# Nanobody mutations at the surface of a YecA family protein

A serine near the start of a short helix, flanked by proline and glutamate, marked the site that a nanobody (VHH) covered on its target, a YecA family protein from Roseobacteraceae. All structures and binding outcomes were computed, not measured.

Target sequence: MDQSDQELDRLNALLHALPAENMPMALSELDGYIVGVLACPEMIPPSEWLPQVWGETGEAEFPDQQSAEETVGAVMAHYNSVVEAITGSLWVEPIY

Starting nanobody: EVQLVESGGGLVQAGGSLRLSCVASGISSGLLFGAWYRQPPGNERDWVATIVKGNIYYADSVKGRFTVSRDNAKNTLYLQMNSLEPEDTATYYCWDFLHDIWGQGTLVTVSS

Predicted complex (target, then binder):
Amino acid sequence: MDQSDQELDRLNALLHALPAENMPMALSELDGYIVGVLACPEMIPPSEWLPQVWGETGEAEFPDQQSAEETVGAVMAHYNSVVEAITGSLWVEPIY
Amino acid sequence: EVQLVESGGGLVQAGGSLRLSCVASGISSGLLFGAWYRQPPGNERDWVATIVKGNIYYADSVKGRFTVSRDNAKNTLYLQMNSLEPEDTATYYCWDFLHDIWGQGTLVTVSS
Repeated sequence: MDQSDQELDRLNALLHALPAENMPMALSELDGYIVGVLACPEMIPPSEWLPQVWGETGEAEFPDQQSAEETVGAVMAHYNSVVEAITGSLWVEPIY
Repeated sequence: EVQLVESGGGLVQAGGSLRLSCVASGISSGLLFGAWYRQPPGNERDWVATIVKGNIYYADSVKGRFTVSRDNAKNTLYLQMNSLEPEDTATYYCWDFLHDIWGQGTLVTVSS
């Protein structure tokens, strides 16, 4: 299993661990959502789109700080990979 | 009790600089997922910048002039604002979007 398959499996597991009653996104929904965010003429910052991943209300119910950081980190890593796949270039904002 | 407190706002001449601070208290790792927004007088709140762990994103209107940084030891998010213009006049808010906590805001006035 290559690195990207392992990362996607982990992301999928992290999304499935979110409370189902909040209707969090499945991995396939996240892909379509990220593409939609990137298609907007104005940049939509992660602070505005990330909360929707957790559920329709945007409220996150993580068990602890570490799981929140792991989940958000995995989502952002995937976002960055989609950016690279779609644009063939680095992110709009530089990485420091 | 988790709180965010902004400070550092004030009156500055066009072309000047200010550094805003946002201190998170009541949580040991606040503002790892943080943002700065601003609300100009009589207008809606506009996005300024976002930090997600080590990645920082800026609105086009402030890119190259504003810099976000975080001090982990102080649990503090900073916004360094350079080359200020009258259009930057606003109340600036910090937001911990992981915990969904907003600060009370700090007023920045840029005079020509």

In the starting model, that serine, target S47, formed hydrogen bonds with binder Y37 and T50 and lay against binder W95 and F97. CDR2 covered the target's nonpolar M43, P46 and M76, while CDR1 faced the helix bearing Q65, E69 and V72. Each mutant was built on and compared with the working design, the best nanobody up to that point.

## L32D/Y57D/F97L

The L32D/Y57D/F97L mutant was predicted to bind worse and was discarded. It could not be placed reliably on the target. Aspartates near target E69 and the nonpolar M43, P46 and M76 were plausible liabilities, as was the loss of the ring against S47 and L50.

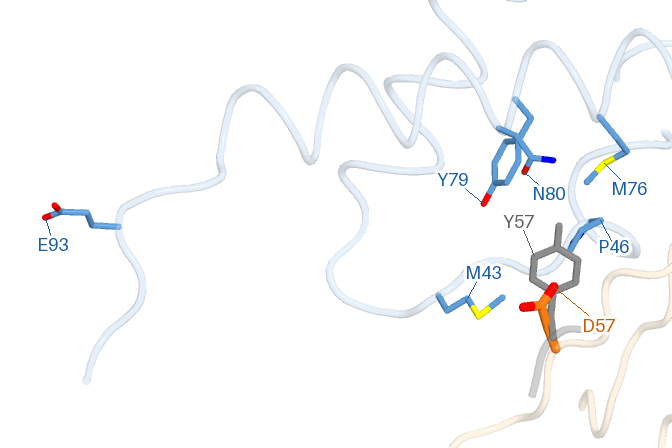
Y57D, with the old side chain gray, the new one orange, and target M43, P46, M76, Y79, N80 and E93 blue. Each close-up shows one of several predicted models, with close polar atoms joined by dashes; the text counts only contacts that most of the models share.

## F97I

The computed effect of F97I on binding was negative, so phenylalanine stayed. Its ring in CDR3 had rested on target S47 and L50. The mutant's position was uncertain, but the smaller, branched isoleucine probably covered that surface less well.

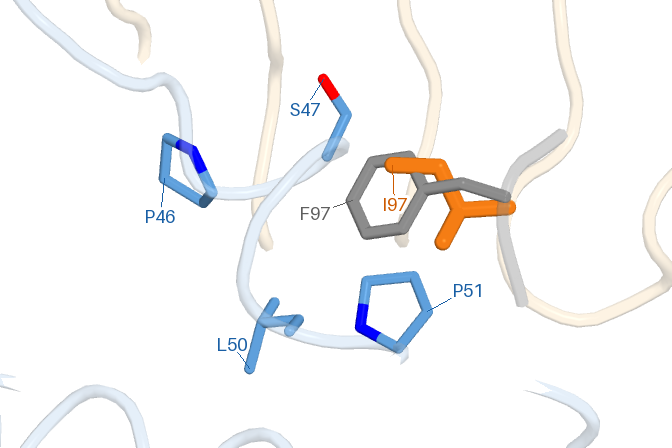
F97I laid onto the earlier pose, near target P46, S47, L50 and P51.

## S29T/A35N

Following S29T/A35N, the modelled complex was less stable, and the pair was dropped. In CDR1, S29 had met target Q65 and A35 had grazed target S47. No dependable arrangement emerged to show which larger side chain was responsible.

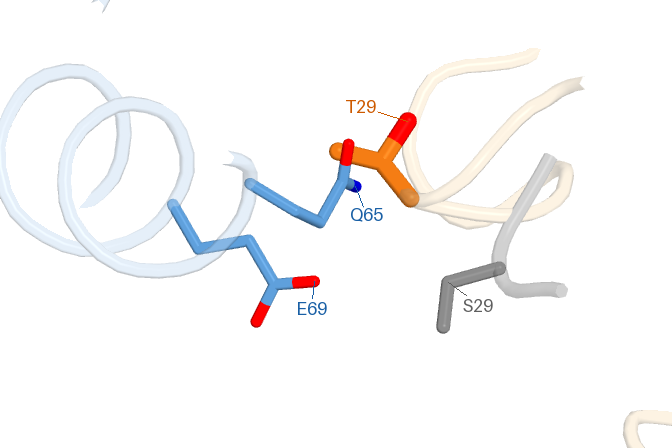
S29T superimposed on the earlier pose, beside target Q65 and E69.

## F33G/Y57F/F97Y

With F33G/Y57F/F97Y in place, predicted binding fell, and the starting design remained. Glycine removed the ring that had covered target E69 and V72, while binder position 57 lost a hydroxyl and 97 gained one. The missing ring was a likely cost, though the changes were not separated and the pose was unresolved.

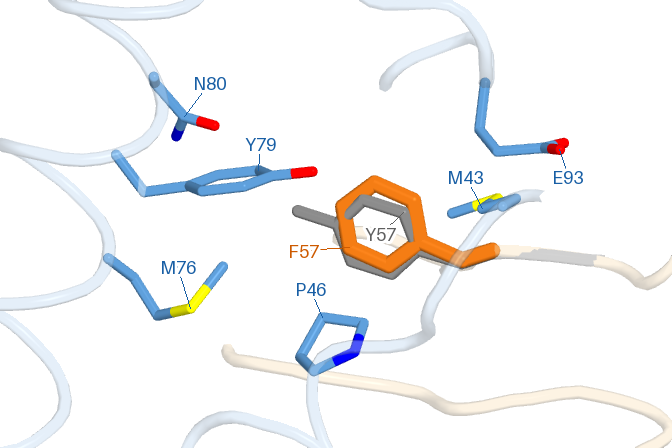
Y57F overlaid on the earlier pose, with target residues including M43, P46 and M76.

## V52L/I56F

Once V52L/I56F was in the sequence, expected affinity was lower, and neither mutation was kept. In CDR2, V52 had sat against target P46 and M76, whereas I56 had no consistent partner. Leucine may have crowded the interface, but no trustworthy pose confirmed this.

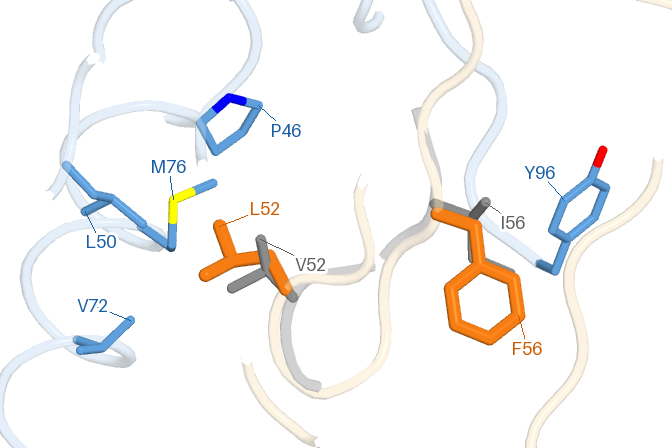
V52L/I56F laid onto the earlier pose, with target P46, L50, V72, M76 and Y96.

## I56A/H99D

The I56A/H99D mutant was predicted to bind about as well and was not adopted. Neither new residue engaged the target steadily. Binder H99's hydrogen bond to target Q65 disappeared, as did packing by binder S29 and Y37, suggesting that these contacts contributed little.

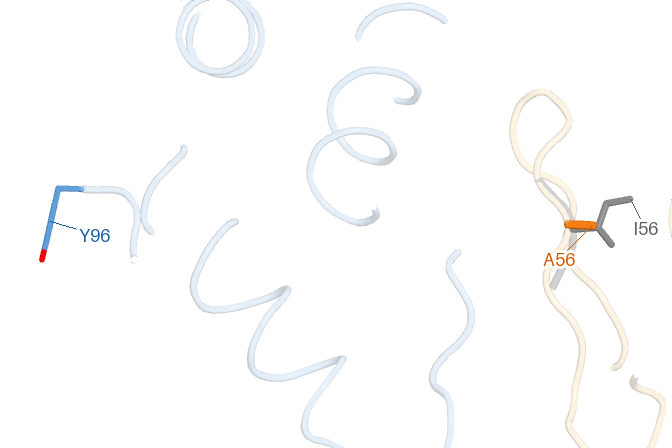
I56A, shown with target Y96.

## L32K/F97W

The predicted effect of L32K/F97W on binding was positive, and this mutant became the working design. Lysine preserved leucine's packing against target E69 and added a salt bridge to it. Tryptophan presented a broader ring to target S47 and L50. Either change could have outweighed the lost packing between binder Y37 and target E48.

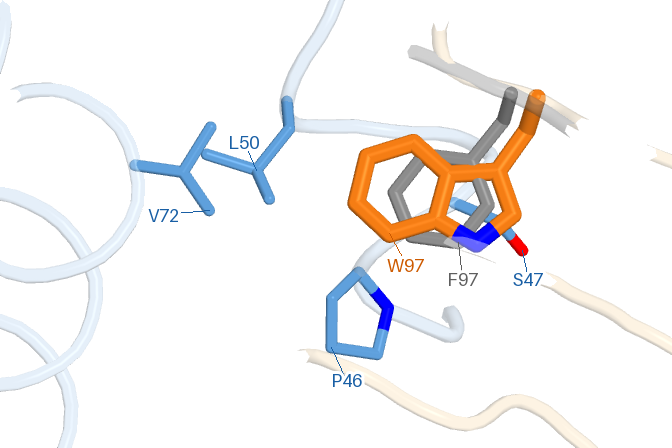
F97W beside target P46, S47, L50 and V72.

## A35P/T50P

Following A35P/T50P, the modelled complex was far less stable, and the mutant was rejected. Both original residues had adjoined target S47, with T50 hydrogen-bonded to it. No reliable pose was found. Proline lacks both threonine's hydroxyl and a backbone NH, so the mutations may have broken that bond and distorted the nanobody's strands.

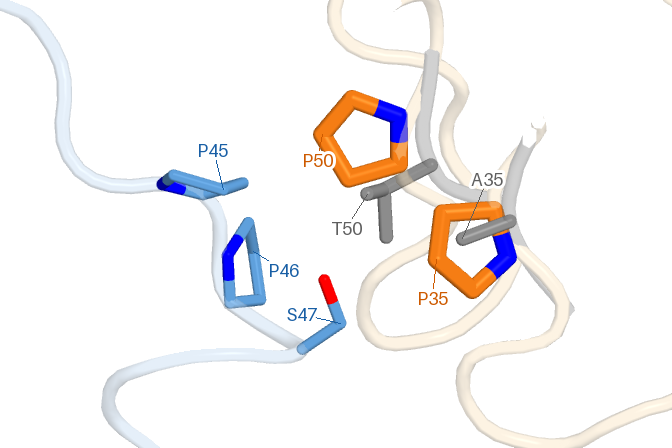
A35P/T50P superimposed on the earlier pose, near target P45, P46 and S47.

## S29Q/T50Y

With S29Q/T50Y in place, computed binding fell sharply, and the pair was discarded. Binder S29 had only brushed target Q65, whereas T50 had fitted against target S47. The mutant's placement was unclear, but a second large loss involving T50 suggested that this spot suited a small hydrogen-bonding side chain.

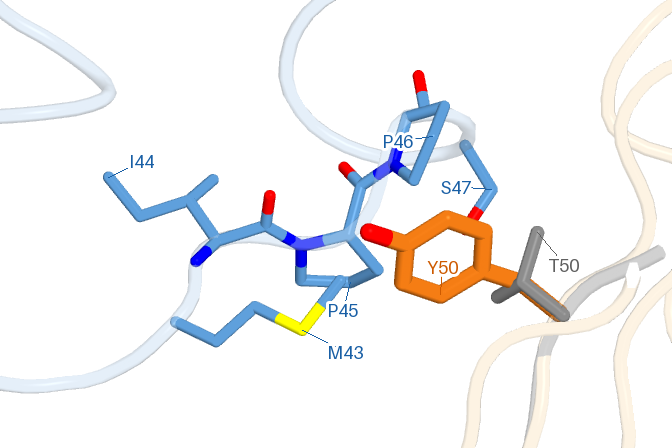
T50Y overlaid on the earlier pose, with target M43, I44, P45, P46 and S47.

## L98M

Once L98M was in the sequence, predicted affinity was essentially unchanged, and leucine was retained. Methionine, similarly sized and nonpolar, kept the CDR3 contact with target F62. Added packing of binder F33 on target A68 and binder K53 on target E69 brought no evident benefit.

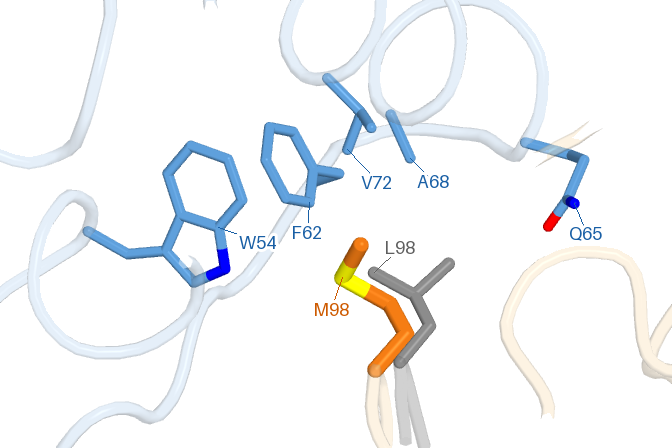
L98M among target W54, F62, Q65, A68 and V72.

## S29W

The S29W mutant was predicted to bind better and became the working design. Where serine had scarcely reached target Q65, tryptophan spread across D64, Q65 and A68. Binder K32, F33 and Y37 also gained packing, although K32 lost its salt bridge to target E69. Wider coverage by the large ring probably explained the gain.

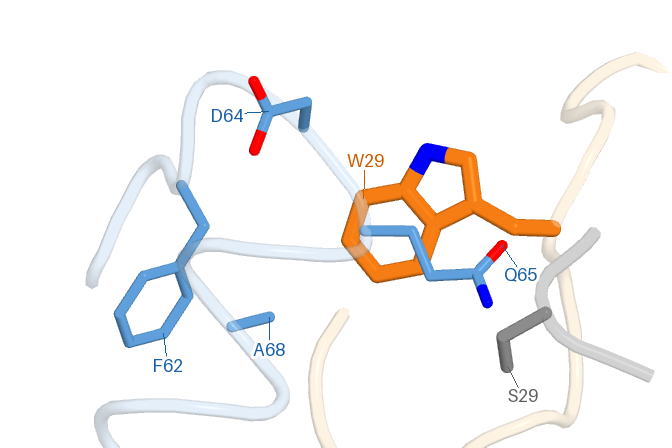
S29W with target F62, D64, Q65 and A68.

## G34M/K53L

The modelled effect of G34M/K53L on binding was positive, and both were carried forward. Leucine exchanged lysine's hydrogen bond to the backbone of target E69 for packing against E69 and V72. Binder W29 also reached target F62, and K32 regained its salt bridge. Leucine seemed well matched to the nonpolar V72, but binder M34, despite having no lasting target contact, might have helped by supporting CDR1.

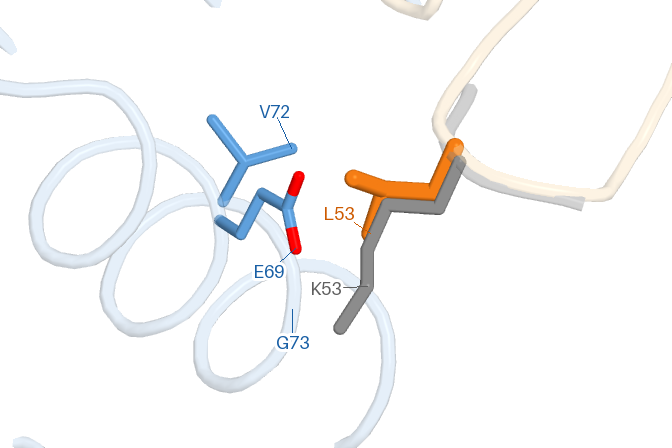
K53L beside target E69, V72 and G73.

## F33Y

Following F33Y, the complex was predicted to be less stable, so F33 stayed. Phenylalanine had touched target A68, E69 and V72, but tyrosine held only V72. The added hydroxyl probably fitted poorly against this helix and displaced the ring.

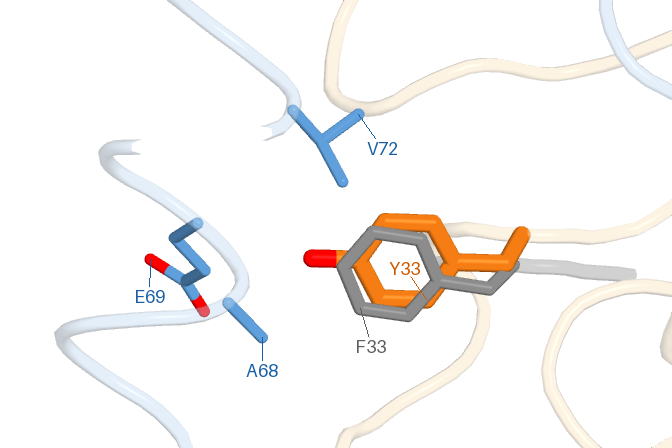
F33Y facing target A68, E69 and V72.

## G54D/H99K/D100N

With G54D/H99K/D100N in place, computed binding rose, and all three entered the working design. Unlike glycine, binder D54 formed a hydrogen bond with target I95. The bond joined the two backbones, so any benefit from aspartate may have come through the shape of CDR2. Binder positions 99 and 100 had no steady contacts before or after, but their more positive charge could have suited this acidic target. The salt bridge from binder K32 was lost again.

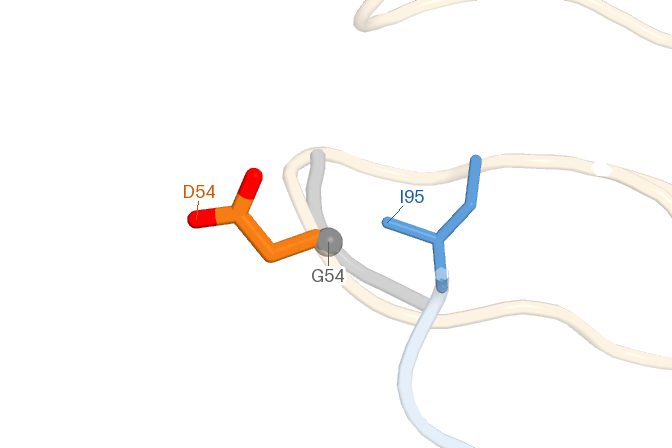
G54D next to target I95.

## D54G/L98Y

Once D54G/L98Y was in the sequence, expected affinity was much lower, and the mutant was rejected. Glycine gave up the backbone bond to target I95, and tyrosine met target F62 and A68 where leucine had met W54 and F62. Binder W29 and F33 lost contact with target F62 and E69, respectively. A looser CDR2 and crowding by tyrosine may both have contributed, and the return of the K32 salt bridge did not compensate.

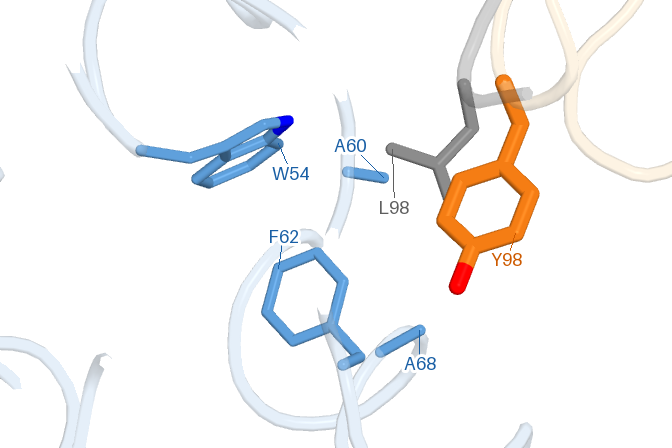
L98Y among target W54, A60, F62 and A68.

## V52T

The V52T mutant was predicted to bind about as well, and valine was kept. Threonine has nearly the same shape and maintained the contacts with target P46 and M76, suggesting that fit mattered more here than a wholly nonpolar side chain.

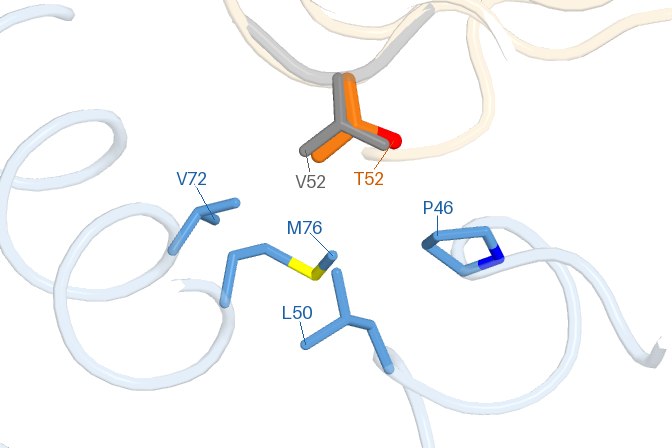
V52T with target P46, L50, V72 and M76.

## I56F

The computed effect of I56F on binding was neutral, leaving the working design unchanged. Isoleucine's backbone bond to target E93 was lost, and phenylalanine found no regular partner. The contacts did not explain this tolerance. The result implicated V52L in the earlier V52L/I56F loss, although the surrounding sequence had since changed.

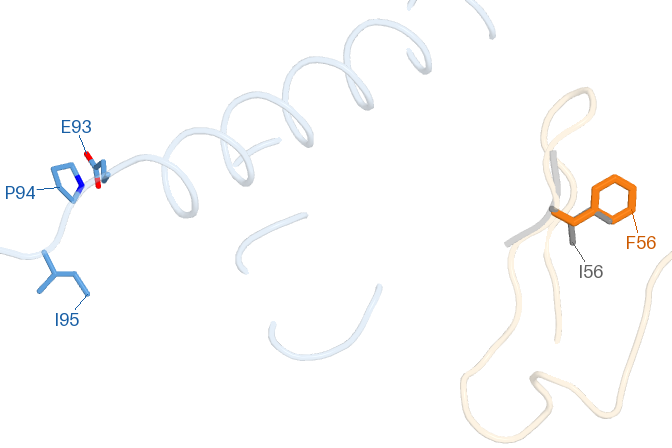
I56F near target E93, P94 and I95.

## The final design and the target's preferences

The best design combined S29W/L32K/G34M/K53L/G54D/F97W/H99K/D100N. It was predicted to bind far better than the starting nanobody, with a confidently modelled interface.

Final sequence: EVQLVESGGGLVQAGGSLRLSCVASGISWGLKFMAWYRQPPGNERDWVATIVLDNIYYADSVKGRFTVSRDNAKNTLYLQMNSLEPEDTATYYCWDWLKNIWGQGTLVTVSS

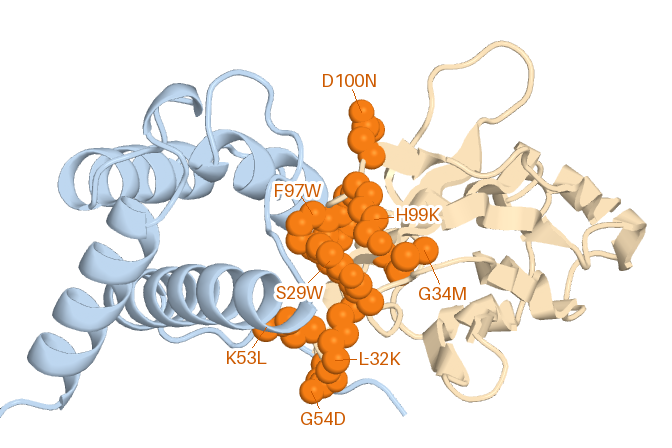
The whole final complex, with the target pale blue, the binder pale orange and the side chains that differ from the start as orange spheres.

The predictions favored broad, largely nonpolar packing around a polar center. At that center, binder T50 and Y37 hydrogen-bonded to target S47 and E48, and a large aromatic residue, W97, covered S47 and L50. The target stretch from F62 to V72 was best served by tryptophan at binder position 29, phenylalanine at 33, leucine at 53, and leucine or methionine at 98. Binder K32 suited target E69, although its salt bridge appeared dispensable. The target's M43, P45, P46 and M76 accommodated binder W47 and Y57, with compact valine or threonine at 52, while CDR2 made backbone bonds to target E93 and I95.

The predictions disfavored isoleucine at binder position 97 and tyrosine at 33. Less directly, because the evidence came from combined mutations, they argued against proline at 35 or 50, added bulk at 50, 52 or 98, glycine at 33 or 54, and aspartate facing target E69 or the nonpolar patch around P46.